Target, the TIR-like domain-containing Thoeris protein ThsB from Alphaproteobacteria: MGVIQGGLLILIGEKTKNLYKFVRWEIDLAIELELPIIAVNLNNSRFQDELCPPIIRDKCVVHVPFKLRPIQHAILNWPGEFKGLDLQTKAGGARHFNDGLYRQWE

Starting minibinder, 91 residues: MRLRLSAVSRGSRFVEAFEILIEILERLARRRPNKKAADRLRRQIRELRRIVERLEKRDSSRVYALSAYVEFPSGGNPIFLYVTIIDPEPD

Predicted starting complex, target first:
């Protein structure tokens, strides 16, 4: 019940598919409760990665690299943004921050 | 907001991830005008540092499953942290 009133931050890496049985219930719950999900790519992709578990693939989840500034920005801003999106926009799939924002952090 | 951190990765990657989270929490603690809120963040930082120490004492090349609760209210103050470490594949 750890994500009932909050969000989920999940690390995406080489072993994520082996994790499926250990964390699937947490992901399922976050999706069912429409909680914001932040996927952090350990390979530093700014976008949905091929290692992304199928259960969140193409869902309205923000994908960020394994870097302090993008992770901090997502934690502080994505939950509010996600809660403000309508269903059609959420159906549009994976989310990522624009290049301008990343250039500010370089 | 309560964020649940869930992952399976090599121990060394968890150390890296927690160091990033610790730095984020330290930055947020420095910006809190409320001493009580800042102290709660610092307690969570100490818990995370203990977890890092536990992971560093384990074989960092092994894969672990880890689940942690971190609460980041609007403005970034965590309230509590619970961490479970599971070794899903013994040698």
């Amino acid at each position: 019940m750890g994500v009932i009133q909050g969000g989920l931050l999940i690390l995406i890496g080489e072993k994520t598919k082996n994790l499926y049985k250990f964390v699937r219930w947490e992901i399922d719950l976050a999706i069912e409760l429409e909680l914001p999900i932040i996927a952090v790519n350990l390979n530093n992709s700014r976008f949905q990665d091929e290692l992304c578990p199928p259960i969140i693939r193409d869902k309205c989840v923000v994908h960020v690299p394994f870097k302090l500034r993008p992770i901090q920005h997502a934690i502080l801003n994505w939950p509010g943004e996600f809660k403000g999106l309508d269903l059609q926009t959420k159906a549009g799939g994976a989310r990522h921050f624009n290049d301008g924002l990343y250039r500010q952090w370089e | 907001m309560r964020l649940r951190l869930s992952a399976v990765s090599r121990g060394s990657r968890f150390v890296e991830a927690f160091e990033i989270l610790i730095e984020i929490l330290e930055r947020l603690a420095r910006r809190r005008p409320n001493k009580k809120a800042a102290d709660r963040l610092r307690r969570q930082i100490r818990e995370l540092r203990r977890i890092v120490e536990r992971l560093e004492k384990r074989d960092s090349s092994r894969v672990y499953a880890l689940s942690a609760y971190v609460e980041f209210p609007s403005g970034g103050n965590p309230i509590f942290l619970y961490v479970t470490i599971i070794d899903p594949e013994p040698d």

The binder's first strand pairs with the target strand running from Gly7 to Leu11. Its first helix covers a largely hydrophobic patch including target Phe66, Leu68 and Ile71, and its second strand reaches target Lys15, Phe22 and Glu26.

All structures and outcomes here are computed, with none measured experimentally. Each variant is made from, and compared with, the incumbent, the best design so far. Residues belong to the binder unless marked as the target's.

## Variant 1

What do p.Val8His and p.Glu23Lys do?

Result: The modelled interaction gets much weaker, and both are dropped. In the incumbent, first-strand Val8 rests on target Leu19 and first-helix Glu23 on target Leu68. The variant cannot be placed reliably. Polar histidine may suit a leucine neighbour poorly, but either replacement could be responsible.

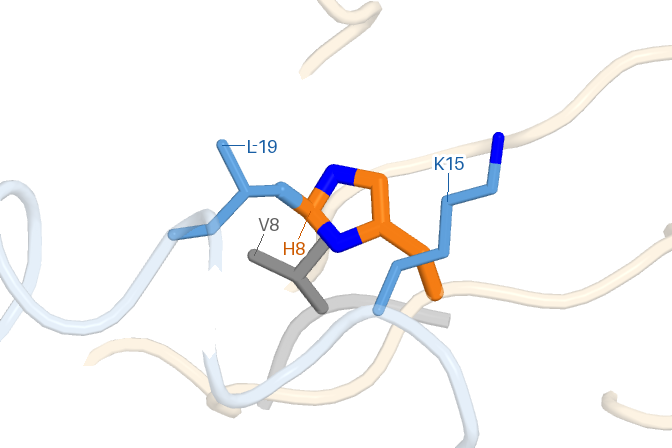
Here p.Val8His appears with target Lys15 and Leu19, the old side chain gray, the new one orange and target residues blue. Here and below, any dashes link polar atoms that lie close in one sampled model; only those that persist from model to model count as bonds in the text.

## Variant 2

How do p.Val8Glu and p.Glu23Leu fare?

Result: The pair ranks far lower and is discarded. No dependable binding arrangement emerges. Glutamate would bring a charge to the nonpolar contact with target Leu19, a plausible cost.

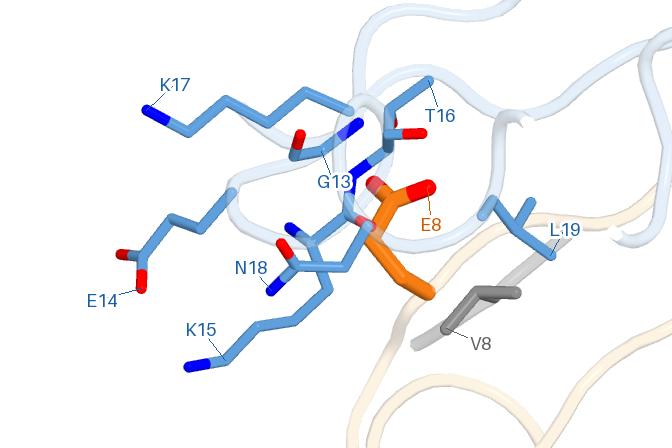
Overlaid on the earlier pose, p.Val8Glu is shown with target Gly13 through Leu19.

## Variant 3

What if p.Glu23Leu comes with p.Arg2Met?

Result: This is predicted to be neutral, so the incumbent stays. Leu23 still meets target Leu68, and Met2 keeps the backbone hydrogen bond to target Gly7, which needs no particular side chain. Tolerance of Leu23 here points to Glu8 as the likely problem in variant 2.

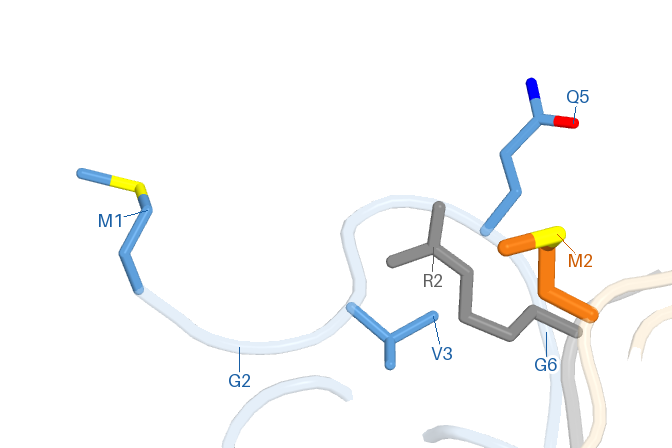
The replacement p.Arg2Met is shown with target Met1, Gly2, Val3, Gln5 and Gly6.

## Variant 4

What follows from p.Met1Leu with p.Ile24His?

Result: They are predicted to be very harmful, and neither is kept. The incumbent's terminal Met1 touches target Ile75 and Pro79, while helical Ile24 nestles against target Leu68, Ile71 and Gln72. Histidine may be too polar there, though the variant's placement is too uncertain to tell.

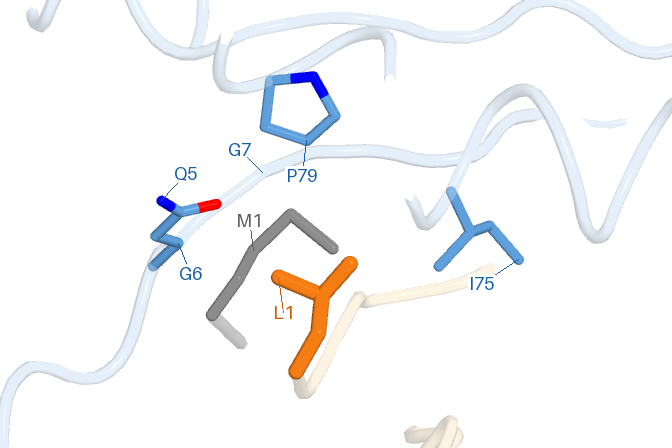
The view shows p.Met1Leu with target Gln5 through Gly7, Ile75 and Pro79.

## Variant 5

How does the binder respond to p.Phe14Pro and p.Ile24Leu?

Result: It ranks far lower, and the incumbent stands. Phe14 lies against target Leu11 in the incumbent; the variant has no trustworthy placement. Proline removes that ring and may distort the first helix, so the gentler change at position 24 cannot be judged separately.

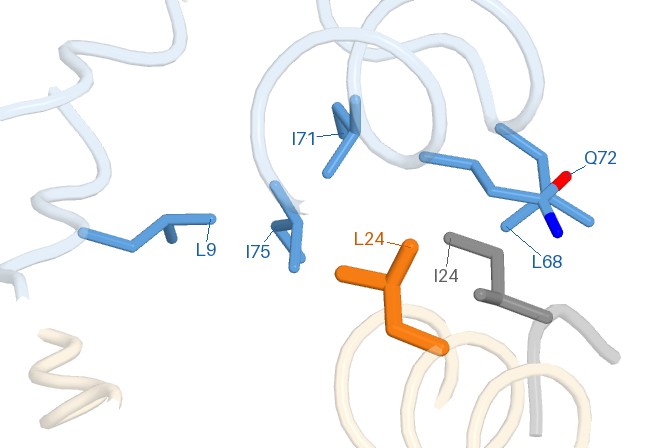
Target Leu9, Leu68, Ile71, Gln72 and Ile75 are drawn around p.Ile24Leu.

## Variant 6

Where do p.Ala17Ile and p.Phe72Tyr leave the design?

Result: The modelled interaction gets weaker, so both are set aside. Helical Ile17 adds target Leu11 to alanine's contact with target Phe66. Second-strand Tyr72 trades packing against target Ile75 for a hydrogen bond to its backbone. Meanwhile Phe14 loses target Leu11 and Met1 loses target Ile75, suggesting that the new side chains displace their neighbours.

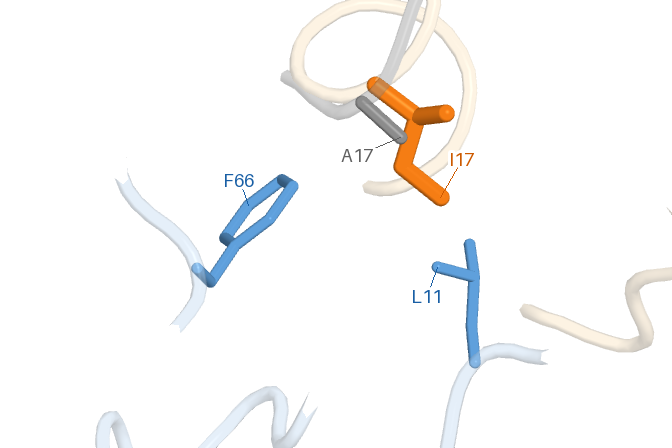
The replacement p.Ala17Ile appears beside target Leu11 and Phe66.

## Variant 7

What is the effect of p.Arg2Asp and p.Ser9Ala?

Result: The pair is predicted to be beneficial, and both enter the incumbent. Asp2 keeps the backbone hydrogen bond to target Gly7 and adds one to target Gln5. Ala9, like serine, only grazes target Leu42. Longer strand pairing may explain the gain, although neither replacement is tested alone.

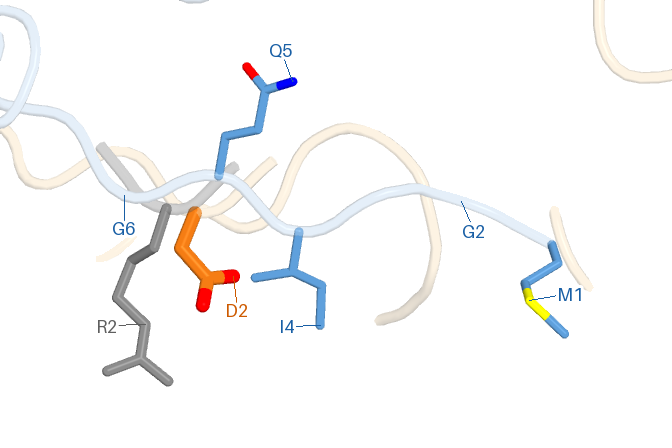
Target Met1, Gly2, Ile4, Gln5 and Gly6 accompany p.Arg2Asp.

## Variant 8

What happens with p.Ser6Val and p.Glu56Lys?

Result: The modelled interaction gets stronger, and both are carried forward. First-strand Ser6 touches target Val23 and hydrogen-bonds to target Glu26. Valine gives up that bond but packs against target Leu8, Ile10, Val23 and Glu26, with backbone bonds to target Leu9 and Leu11. A nonpolar, strand-favoring residue plausibly fits better here. Position 56, in the second helix, makes no lasting target contact before or after.

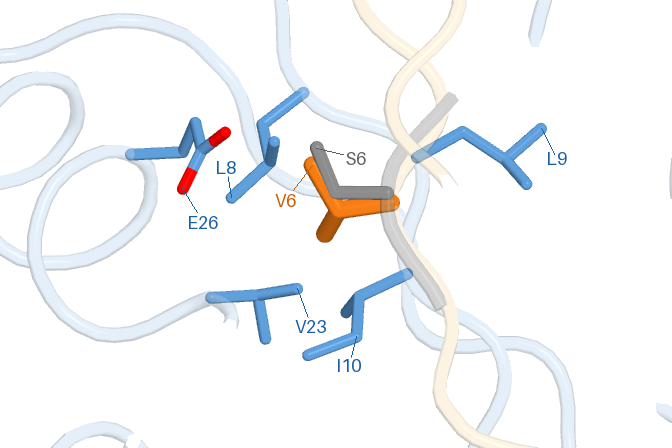
The view shows p.Ser6Val among target Leu8, Leu9, Ile10, Val23 and Glu26.

## Variant 9

How do p.Ile24Val and p.Ala65Met compare with the incumbent?

Result: They rank far lower and are dropped. No reliable complex is predicted. Valine may underfill the space by target Leu68, Ile71 and Gln72, or methionine may crowd target Phe22, which second-strand Ala65 only brushes.

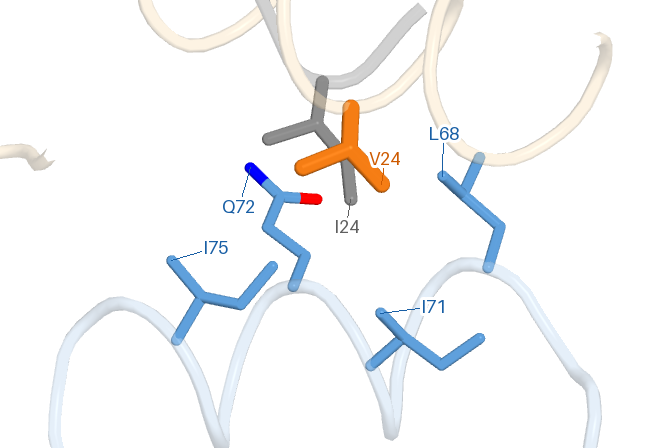
Target Leu68, Ile71, Gln72 and Ile75 surround p.Ile24Val.

## Variant 10

What comes of p.Leu3Ser with p.Ile24Thr?

Result: The pair is predicted to be strongly deleterious and is not kept. First-strand Leu3 packs against target Gly7, Leu8, Leu9 and Ile75, whereas serine barely reaches that glycine. Thr24 retains target Gln72 but loses target Leu68 and Ile71. New contacts elsewhere, including a salt bridge from Arg10 to target Glu14, apparently cannot offset the lost hydrophobic packing.

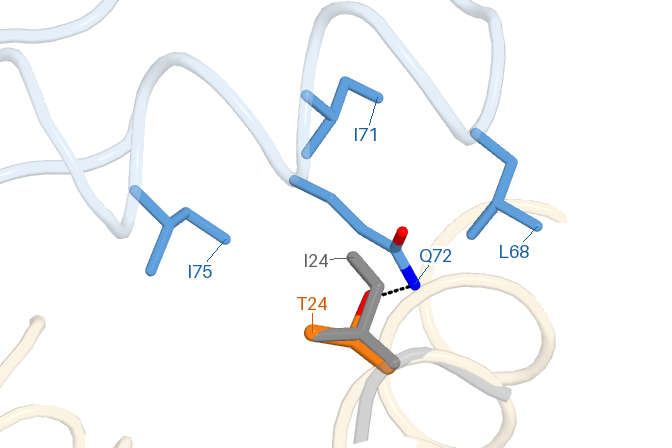
The replacement p.Ile24Thr is drawn with target Leu68, Ile71, Gln72 and Ile75.

## Variant 11

What do p.Ala17Leu and p.Arg27Asp bring?

Result: The variant ranks higher and becomes the incumbent. Leu17 reaches target Leu11 as well as target Phe66. In the same helix, Arg27 leans on target Leu68 near the positive target Arg69, while Asp27 only skims target Gln72. Fuller packing, relief of charge repulsion or both may help, even though Leu5 loses target Leu11 and Ile24 loses target Ile71.

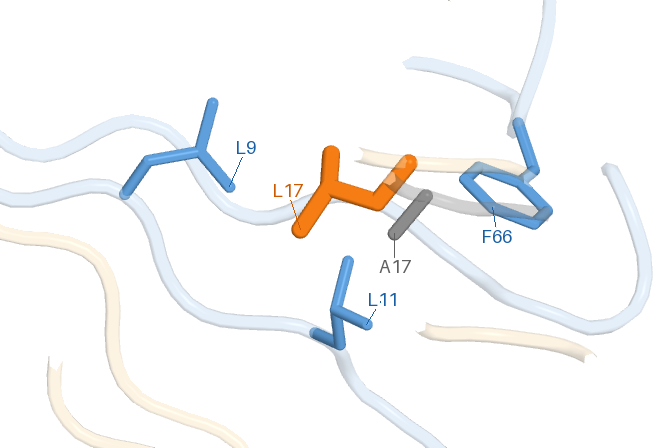
Target Leu9, Leu11 and Phe66 are shown with p.Ala17Leu.

## Variant 12

How do p.Leu3Val and p.Glu23Arg turn out?

Result: They are predicted to be harmful, leaving the incumbent in place. Val3 holds target Leu9 but loses target Gly7, Leu8 and Ile75, while Arg23 preserves the contact with target Leu68. Valine's shorter reach seems the likelier cause.

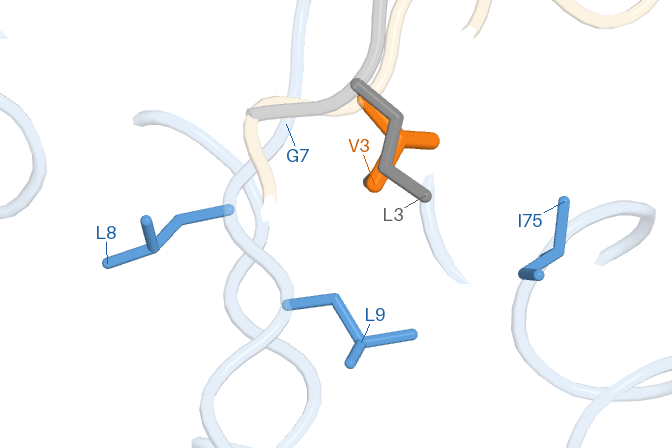
The view shows p.Leu3Val with target Gly7, Leu8, Leu9 and Ile75.

## Variant 13

What about p.Leu5Ile and p.Val63Trp?

Result: The modelled interaction is about the same, and neither is adopted. Ile5 meets target Leu9 just as leucine does. Second-strand Trp63 adds target Glu14 to valine's contact with target Lys15, while Val6 loses target Glu26. A large ring may gain little against these charged side chains.

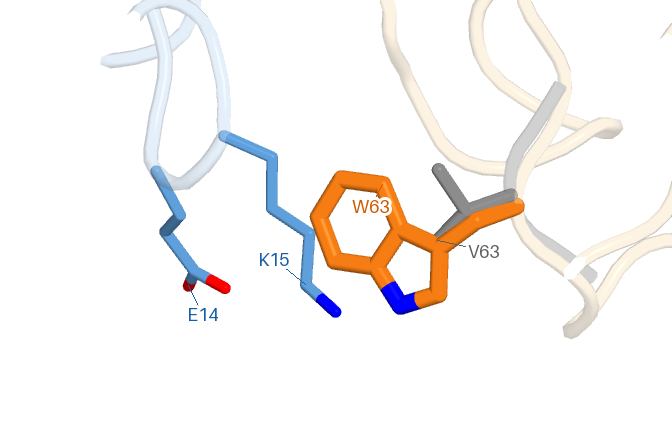
The replacement p.Val63Trp appears with target Glu14 and Lys15.

## Variant 14

Where do p.Leu17Phe and p.Asp87Thr rank?

Result: They are roughly level with the incumbent, which stays. Phe17 keeps target Leu11 and Phe66 and also reaches target Leu9, so a ring seems to fit without clear benefit. Third-strand position 87 has no persistent target contact with either side chain.

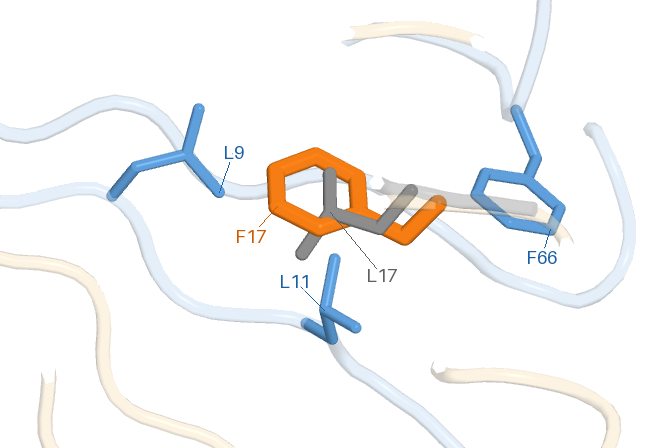
Target Leu9, Leu11 and Phe66 are drawn beside p.Leu17Phe.

## Variant 15

What follows from p.Glu16Phe and p.Leu17Ile?

Result: The modelled interaction weakens, and both are discarded. Both positions keep their partners, with Phe16 adding target Lys67 and Leu68, and Ile17 adding target Ile71. However, Met1, Leu3 and Val6 lose target Gly6, Gly7 and Ile10, respectively. Extra helix packing may come at the strand's expense.

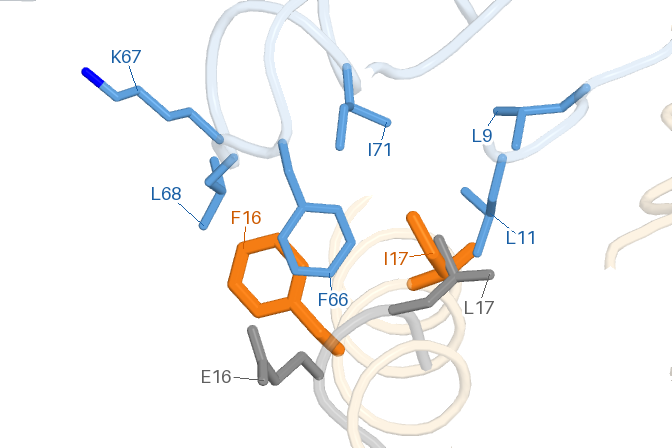
Both p.Leu17Ile and p.Glu16Phe appear with target Leu9, Leu11, Phe66, Lys67, Leu68 and Ile71.

## Variant 16

How does the design respond to p.Leu3Lys and p.Leu21Lys?

Result: It ranks far lower, and neither replacement is kept. The binder cannot be positioned with confidence. Lys3 would put a charge where leucine sits among target Leu8, Leu9 and Ile75. Helical Leu21 scarcely contacts target Ile75, but lysine there might disturb the binder's own fold.

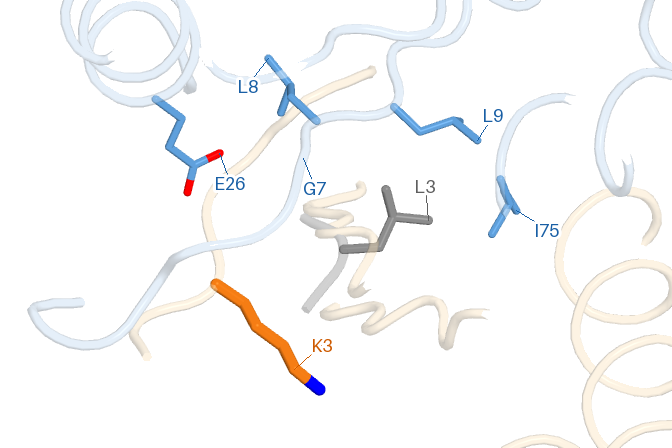
Overlaid on the earlier pose, p.Leu3Lys is shown with target Gly7 through Leu9, Glu26 and Ile75.

## The best design and its lessons

Variant 11 is the overall best, carrying p.Arg2Asp, p.Ser6Val, p.Ser9Ala, p.Ala17Leu, p.Arg27Asp and p.Glu56Lys. It ranks far above the start, and its interface is predicted with confidence.

Final sequence: MDLRLVAVARGSRFVELFEILIEILEDLARRRPNKKAADRLRRQIRELRRIVERLKKRDSSRVYALSAYVEFPSGGNPIFLYVTIIDPEPD

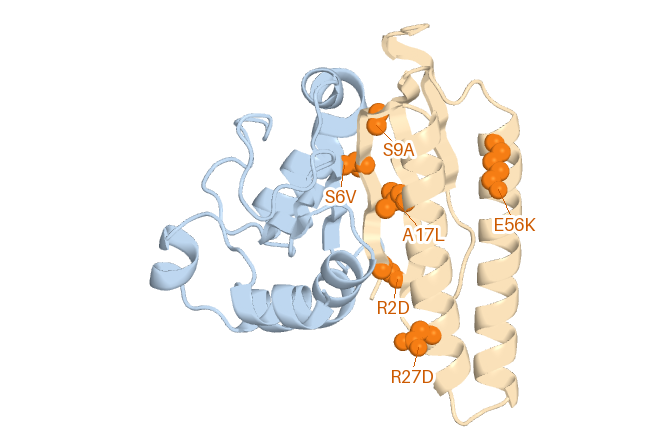
The whole final complex shows the target in pale blue, the binder in pale orange and side chains that differ from the start as orange spheres.

Because replacements come in pairs, preferences at single positions are inferences. The predictions favor a first strand that pairs with target Gly7 to Leu11 and presents nonpolar side chains: leucine at 3 to reach target Ile75, valine at 6 against target Leu8, Ile10 and Val23, and valine at 8 on target Leu19. Aspartate suits position 2, which bonds through its backbone.

On the first helix, they favor leucine or phenylalanine at 17 against target Leu11 and Phe66, retained isoleucines at 20 (never varied) and 24 by target Leu68, and aspartate over arginine at 27.

They argue against polar or charged residues at 3 and 8, a shorter side chain at 3, and proline in the first helix. Every variant that replaces Ile24 or introduces Ile17 also ranks lower. Above all, the predictions favor added packing that leaves the first strand seated on the target.